Nanobody mutations against an AB hydrolase-1 domain-containing protein

The target, an AB hydrolase-1 domain-containing protein from Hypocreomycetidae: MTKSRKSTVNVPHLGGIDAAYLMPEALDNSKPTLILIHGFMMSSEVYDKHYNSTFLKERVNLIGIDLLGHGETRTKNETFTYWDSAIMGLQVMEALGVKRSFVLGTSQGGWVAARMCLLAPDKVRVIR

The starting nanobody, numbered sequentially along the chain: EVQLVESGGGLVQAGGSLRLSCVASGIIYELFIMAWYRQPPGNERDWVATILGDLLLYADSVKGRFTVSRDNAKNTLYLQMNSLEPEDTATYYCWDYDRDIWGQGTLVTVSS

Folding the sequences together gives this model.
């Protein structure tokens, strides 16, 4: 059985979420952080080109997060909204020690990214 | 297919300024991650600056002197170069990350 490339961190929202993420390199505090949010029916692997890019890795920290109901993220709660995924994203930031981040979301991931910014405008800057 | 065309290069005195443009033409699917590189005569191509949405990144050698920006309505990437030094002499290229395409380059010569 092939081991997952993803790491998991437990965060408290919804009584506990095992949030799965891809982080190709350890965080470097001298670089800005870019969180990548996938769209509907996808997972953090959609950004594999970015995780494998030497150009990007040299210049930014990369973190792709599996949203609630997607990929390897797990919770016992079966009812959630994009707001819940946004809260989870912010709690992942705290658990990983990420104080501020740019957030990129495609399609429905953009809705999560926008909600993260609305909830924590001092911590999150949404990019397209 | 997309083509990138740089312009605005020329001869300038040390301490001067130039603004380079990179116009994207053809069928355009939004140009999100783009960069400026430069190749000094007889040397390798060096990274200068990157624009990634609102995130701007610069090589240490140009920080404070160069500014990258973008006008999405015109599909144009800019490089404003101030306080130019002879060491900035190079052919400047723009590059689209997603398509891995380069422009033809524009020559900047900075005289002492």
């Amino acid at each position: 059985m092939t081991k997952s490339r993803k790491s998991t961190v437990n965060v408290p929202h919804l009584g506990g979420i095992d949030a799965a993420y891809l982080m190709p390199e350890a965080l470097d505090n001298s670089k800005p952080t870019l969180i990548l949010i996938h769209g509907f029916m996808m997972s953090s692997e959609v950004y594999d080109k970015h995780y494998n890019s030497t150009f990007l890795k040299e210049r930014v920290n990369l973190i792709g997060i599996d949203l609630l109901g997607h990929g390897e993220t797990r919770t016992k709660n079966e009812t959630f909204t994009y707001w819940d995924s946004a809260i989870m994203g912010l709690q992942v930031m705290e658990a990983l020690g990420v104080k501020r981040s740019f957030v990129l979301g495609t399609s429905q991931g953009g809705w999560v990214a926008a909600r993260m910014c609305l909830l924590a405008p001092d911590k999150v800057r949404v990019i397209r | 297919e997309v083509q990138l065309v740089e312009s605005g290069g020329g001869l300038v005195q040390a301490g001067g300024s130039l603004r380079l443009s990179c116009v994207a033409s053809g069928i355009i699917y939004e140009l999100f991650i783009m960069a400026w590189y430069r190749q000094p005569p007889g040397n390798e191509r060096d990274w200068v600056a990157t624009i990634l949405g609102d995130l701007l990144l610069y090589a240490d050698s140009v920080k404070g002197r160069f500014t990258v920006s973008r006008d999405n309505a015109k599909n144009t990437l800019y490089l404003q170069m101030n306080s130019l030094e002879p060491e900035d002499t190079a052919t400047y290229y723009c590059w689209d990350y997603d398509r891995d395409i380069w422009g033809q380059g524009t020559l900047v010569t900075v005289s002492s």

All structures and binding outcomes here are computed, and only experiments could confirm them.

True or false: the L52F, W95L, Y97Q variant would outperform the starting nanobody, our first baseline.

Result: False, it is predicted to underperform badly. In the baseline, CDR2 residue L52 rests on target L34. In CDR3, W95 lies against target F55, and Y97 against target K49, S53, F55 and L56. The variant has no reliable modelled position on the target. Removing two rings from around target F55 may be the cause, although the bulkier F52 could also contribute.

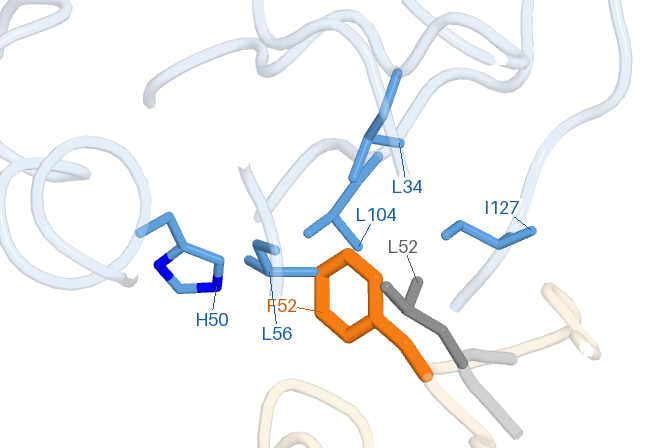
L52F near target L34, L56 and L104, with the old side chain gray, the new one orange and target residues blue. Throughout, dashed lines are the polar contacts of just the one model drawn; a bond that most other predictions lack is treated as absent in the text.

Is the D54S, L57V, Y97V variant worth synthesizing for tighter binding?

Result: No, it is expected to bind far worse. In CDR2, D54 only grazes target V126 and I127, while L57 leans on target P32 and R59. No dependable complex emerges for the variant. Valine is shorter than both leucine and tyrosine, so it plausibly leaves gaps at two contact points.

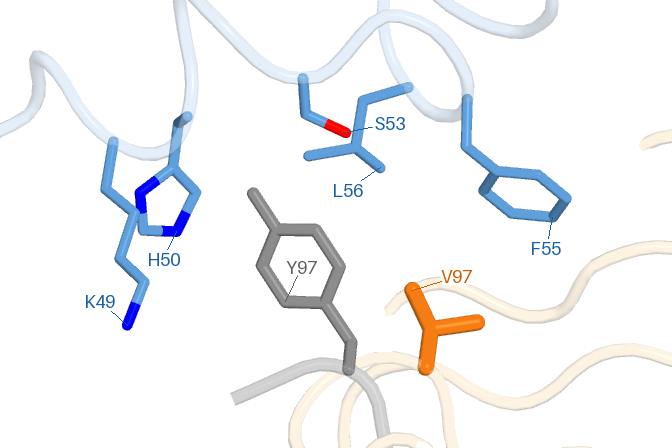
Y97V beside target K49, S53, F55 and L56.

How should the I33Y, G53L, Y97N variant rank against the baseline?

Result: Far below it in predicted binding. I33, in CDR1, lightly touches target H50, F55 and L56, and G53, in CDR2, has no lasting contact. The variant cannot be placed with confidence. It adds bulk at two sites that may lack room, and asparagine offers much less packing surface than Y97.

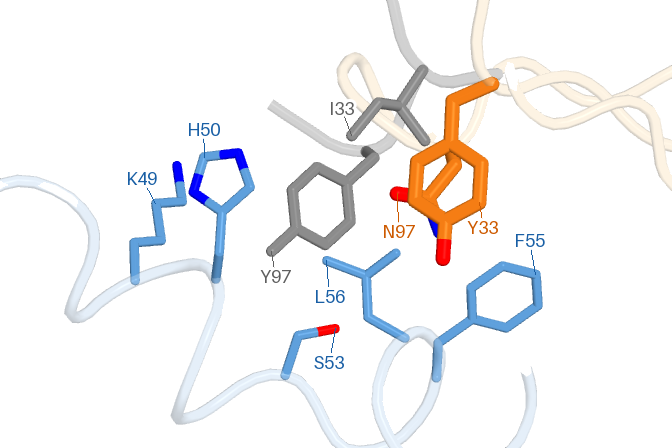
Y97N and I33Y near target H50, S53, F55 and L56.

Is the L57F, D98W variant worse at binding than the baseline?

Result: Yes, much worse by prediction. D98, in CDR3, forms a salt bridge and a backbone hydrogen bond with target K49. Tryptophan cannot supply the negative charge, and phenylalanine may fit poorly where L57 meets target P32 and R59. With the variant's binding geometry uncertain, neither explanation can be singled out.

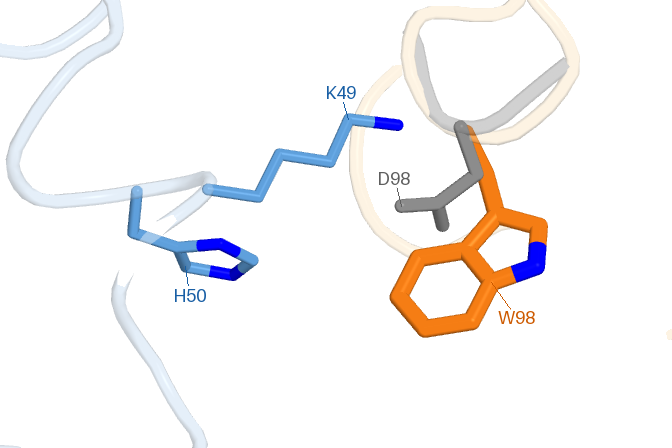
D98W, overlaid on the baseline pose, near target K49 and H50.

What is the binding verdict on E30D, F32N, Y97H?

Result: Favorable, with stronger predicted binding. H97 keeps a ring against target F55 and L56 and adds a hydrogen bond to target S53, though it gives up tyrosine's packing on target K49. In CDR1, F32 lay against target L104 and R128, whereas N32 merely brushes R128. Position 30 has no persistent contact either way. Elsewhere, I33 settles onto target L56 and framework W47 onto target F55, while A35 leaves F55 and D98 loses its backbone bond to target K49.

Histidine plausibly suits a spot where a polar serine borders hydrophobic residues, but its effect is not isolated. All three mutations enter the baseline.

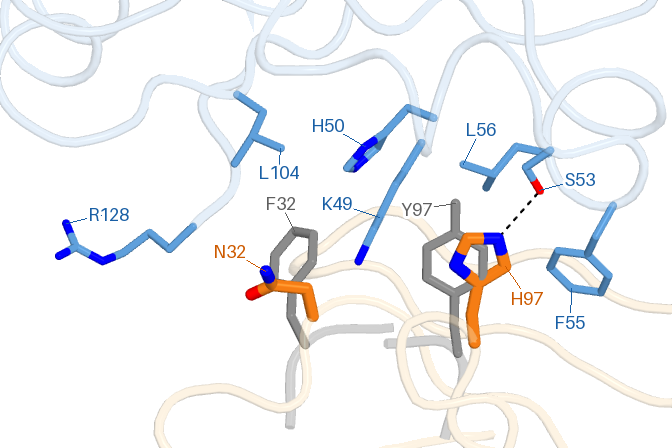
Y97H and F32N with target S53, F55, L56, L104 and R128.

Is it correct to say that the I33L, D54Y, H97R variant outperforms this new baseline?

Result: Incorrect, it is predicted to fall far short. I33 sits on target L56, and D54 skims target F102 and R125 through I127. The variant finds no convincing pose. Long, charged arginine is unlikely to reproduce the compact fit of H97 at target S53, F55 and L56, and the reshaped side chains at 33 and 54 may add strain.

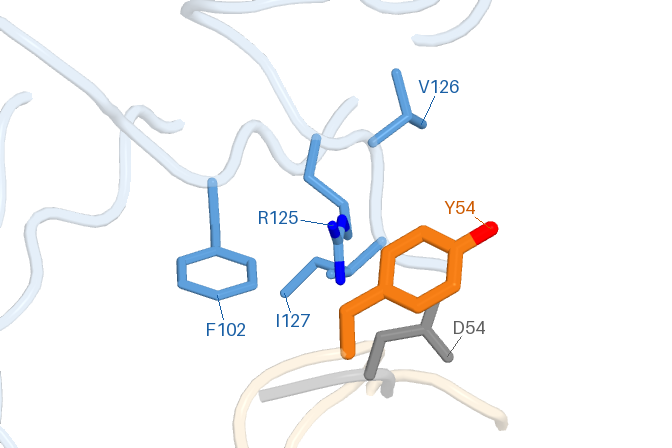
D54Y, overlaid on the baseline pose, near target F102, R125, V126 and I127.

True or false: the I33N, L52I, L55Y variant would outperform the baseline.

Result: False, its computed binding is much weaker. All three original side chains make nonpolar contacts: I33 with target L56, L52 with target L34 and I127, and CDR2 residue L55 with target P32 and F102. The variant's placement is unresolved. Polar asparagine and bulky tyrosine are the larger chemical departures, so this says little about L52I itself.

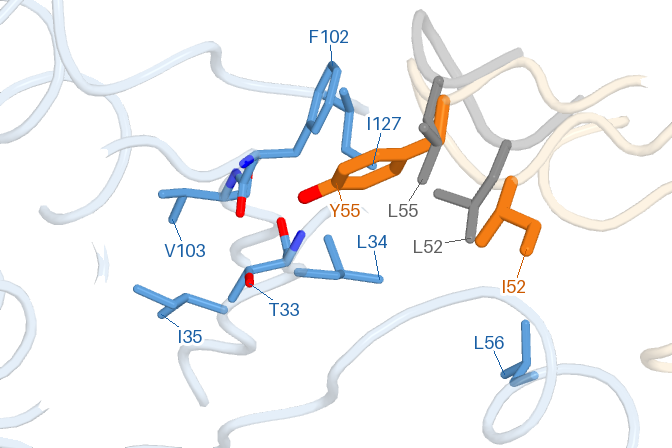
L55Y and L52I, overlaid on the baseline pose, near target L34, L56, F102 and I127.

Is the I33F, L57Y variant worth making for tighter binding?

Result: No, it probably binds far worse, according to the prediction. Rings replace the aliphatic side chains that meet target L56 (from I33) and target P32 and R59 (from L57), and no trustworthy complex results. Since position 97 is untouched, at least one of these two sites appears sensitive to side-chain size or shape.

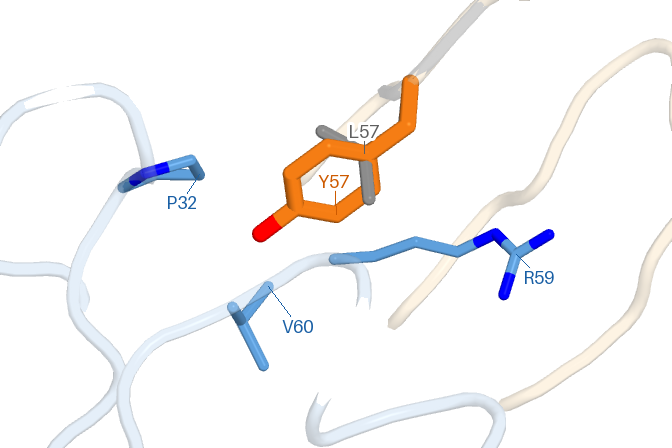
L57Y, overlaid on the baseline pose, beside target P32, R59 and V60.

Where should the L55F, W95L variant rank against the baseline?

Result: Far below it in expected affinity. Binder L55 contacts target P32 and F102, and W95 contacts target F55. The variant has no well-defined binding mode. Both replacements are hydrophobic, which suggests that shape matters too: leucine lacks tryptophan's broad face, and phenylalanine may crowd the space at 55.

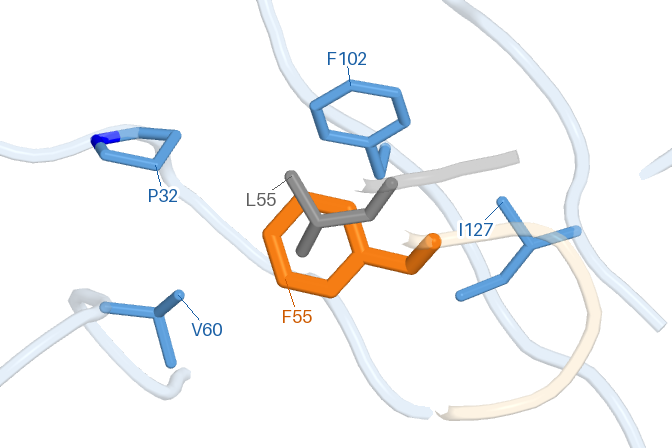
L55F among target P32, V60, F102 and I127.

Is the I33P, T50S variant worse at binding than the baseline?

Result: Yes, it is predicted to be far worse. P33 still meets target L56, and S50, in CDR2, still meets target F55. D30, L31 and A35 even gain contacts with target R128, L104 and F55, respectively. However, L52 loses target L34 and H97 loses target L56. The contacts alone do not explain so large a drop. Proline may distort CDR1, and serine lacks threonine's methyl group.

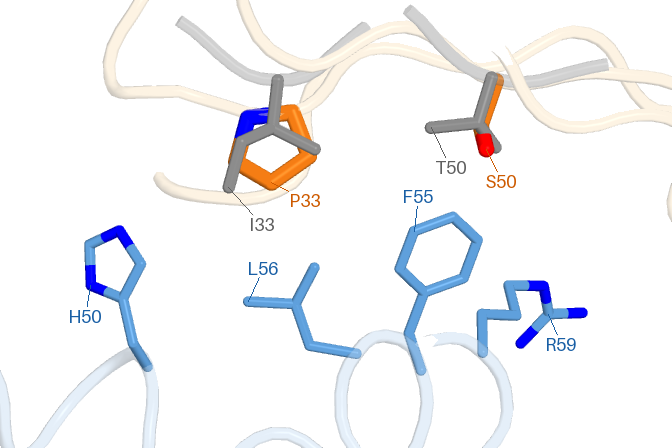
I33P and T50S near target H50, F55, L56 and R59.

What is the binding verdict on W95V, H97L?

Result: Strongly unfavorable, with much weaker modelled binding and no credible docked arrangement. Both CDR3 rings that touch target F55 are gone, and leucine's side chain cannot make the hydrogen bond from H97 to target S53. This patch seems to need more than nonpolar surface.

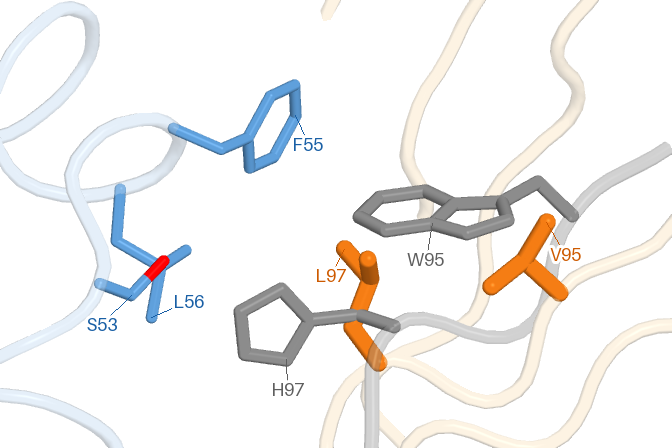
H97L and W95V beside target S53, F55 and L56.

Is it correct that the I33Y, H97T variant outperforms the baseline?

Result: Incorrect, a large loss of binding is predicted, and the pose is uncertain. Threonine can hydrogen-bond, but it may be too short to reach target S53 while covering F55 and L56 as histidine does. Tyrosine could also overfill the space where I33 meets target L56.

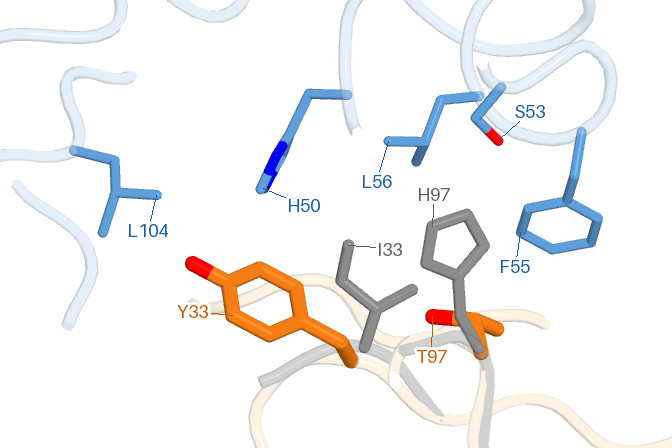
I33Y and H97T, overlaid on the baseline pose, near target H50, S53, F55 and L56.

True or false: the L31I, L52I variant would outperform the baseline.

Result: True, it is predicted to bind better. L31, in CDR1, has no regular partner, but I31 nestles against target Y47 and L104. Position 52 shifts from target L34 and I127 to target L56, and A35 regains target F55. Isoleucine matches leucine in size but branches closer to the backbone, which may fit these hydrophobic surfaces better.

The two mutations share the credit, and both join the baseline. L52I also appeared alongside I33N and L55Y, so those partners now look the likelier cause of that earlier loss.

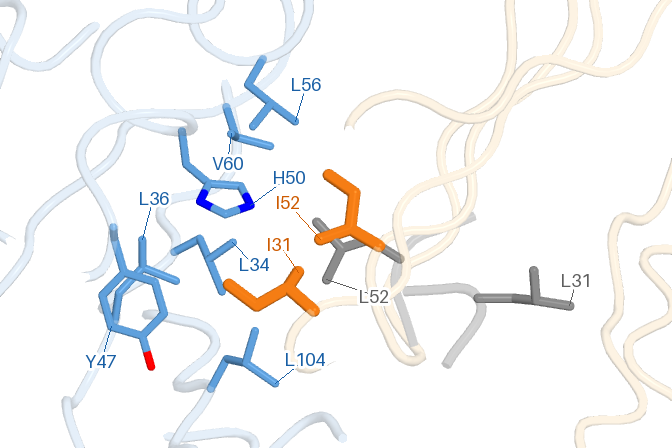
L52I and L31I among target L34, Y47, L56 and L104.

Is the L55E, H97T, D98N variant worth synthesizing for tighter binding?

Result: No, it is expected to bind far more weakly than the updated baseline. Glutamate puts a charge where binder L55 meets target F102, and threonine removes the ring at target S53, F55 and L56. D98 now hydrogen-bonds to target H50, a bond that neutral asparagine might alter. The variant cannot be positioned reliably, so these remain inferences.

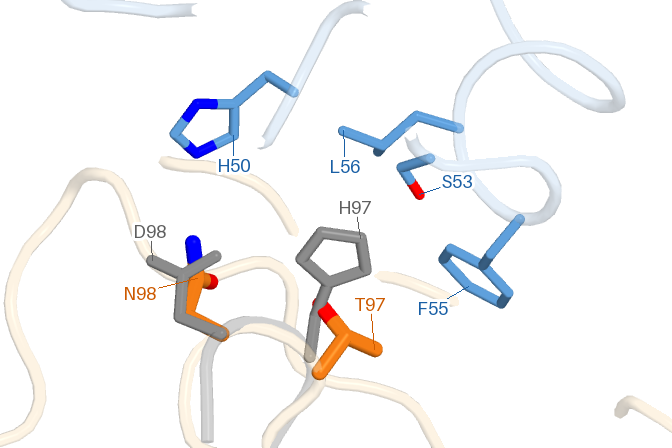
H97T and D98N, overlaid on the baseline pose, near target H50, S53, F55 and L56.

How should the G53W, W95F variant rank against the baseline?

Result: Below it in predicted binding. G53 only just reaches target R128, whereas W53 spreads over target H50, L104, I127 and R128. F95 keeps the contact with target F55. T50 gains target R59, but W47 loses target F55. The added contacts bring no net benefit, perhaps because replacing glycine strains CDR2 or because the smaller ring at 95 covers target F55 less well.

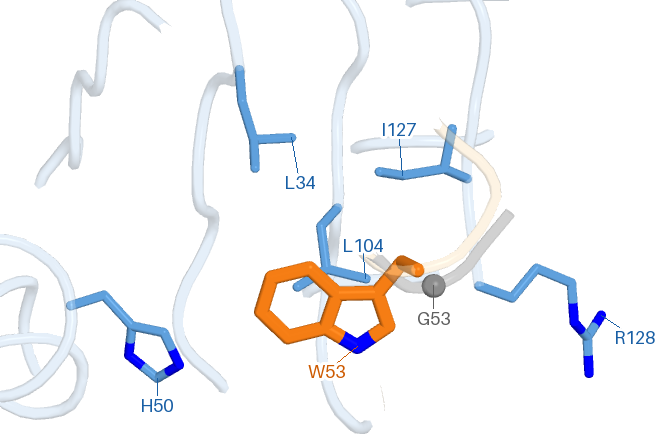
G53W against target H50, L104, I127 and R128.

Is the T50Y, D54M variant worse at binding than the baseline?

Result: Yes, far worse in the computation, which yields no settled pose. T50 already touches target F55, so a tyrosine there may collide with it. Methionine might seem a good partner for target I127, against which D54 now rests, but its effect cannot be separated from that of T50Y.

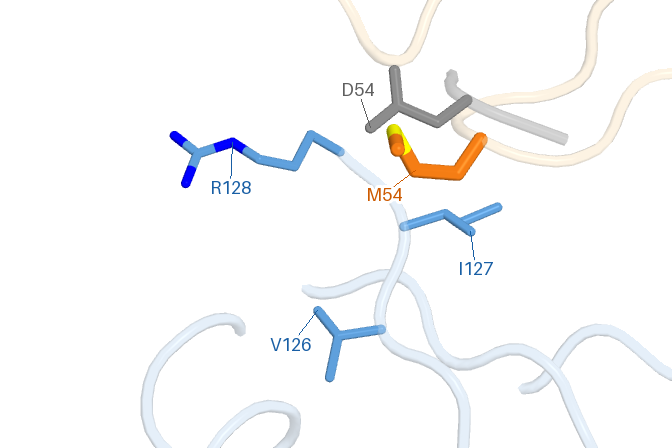
D54M, overlaid on the baseline pose, near target V126, I127 and R128.

What is the binding verdict on D30E, R99L?

Result: Favorable, with tighter predicted binding. Neither D30 nor CDR3 residue R99 holds a contact in the baseline. E30, which restores the starting residue, brushes target S107, and L99 brushes target K49. Such light contacts hardly explain the gain. One possibility is that removing a positive charge near target K49 eases repulsion. Both mutations are kept in the baseline.

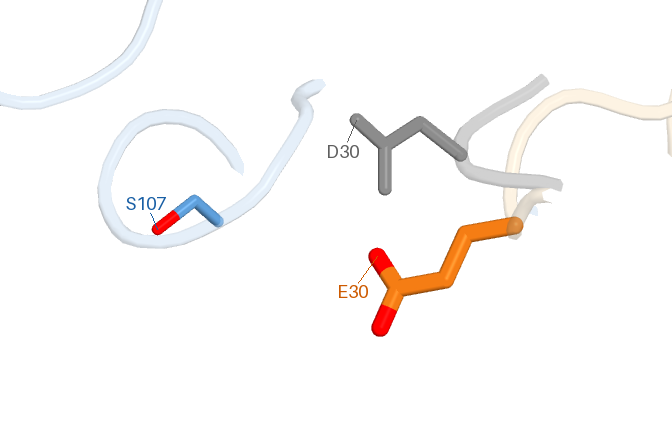
D30E near target S107, with the earlier binder overlaid on the new pose.

Is it correct to say that the I33F, H97Y variant outperforms this baseline?

Result: Incorrect, its predicted binding is far weaker, and its placement is unreliable. Tyrosine is accommodated at 97 in the starting nanobody, though without the hydrogen bond that H97 makes to target S53. I33F, which also featured in an earlier large loss, is therefore a reasonable suspect. The two larger rings might also compete for room at target L56.

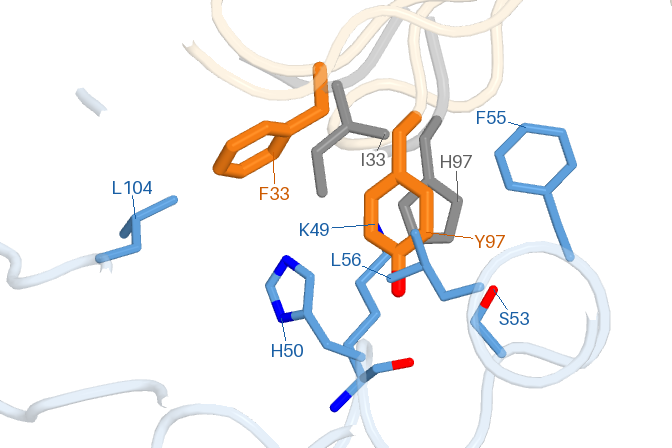
H97Y and I33F, overlaid on the baseline pose, near target H50, S53, F55 and L56.

The best design overall carries L31I, F32N, L52I, Y97H and R99L. It has a confidently modelled interface and is predicted to bind far better than the starting nanobody.

Its sequence: EVQLVESGGGLVQAGGSLRLSCVASGIIYEINIMAWYRQPPGNERDWVATIIGDLLLYADSVKGRFTVSRDNAKNTLYLQMNSLEPEDTATYYCWDHDLDIWGQGTLVTVSS

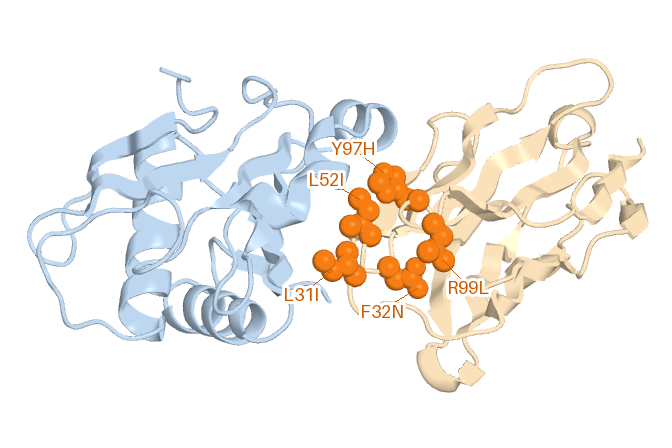
The whole final complex, with the target pale blue, the binder pale orange and the side chains that differ from the start shown as orange spheres.

What does this target want from a binder? The predictions favor a close fit around the helical target residues F55 and L56. Binder A35, Y37, W47, T50, W95 and H97 surround the phenylalanine, while I33, I52 and H97 cover the leucine. The preferred side chains are a broad ring at 95, a small residue at 50, isoleucine at 33 and 52, and, at 97, a compact ring that can hydrogen-bond to target S53.

Around that center, the predictions favor isoleucine at 31 against target Y47, L104 and T106, and leucine at 55 against target F102. They also support keeping D54 beside target I127, and D98 for hydrogen bonds to target K49 and H50. Leucine at 99 accompanies a gain, for reasons that are less clear.

Changes to avoid include replacing I33 or W95, putting a side chain without a ring at 97, and adding bulk in CDR2 at 50, 53, 54, 55 or 57. Every variant tested includes more than one mutation, so these are trends across combinations. Overall, the predictions favor fine adjustments of shape and polarity over larger side chains.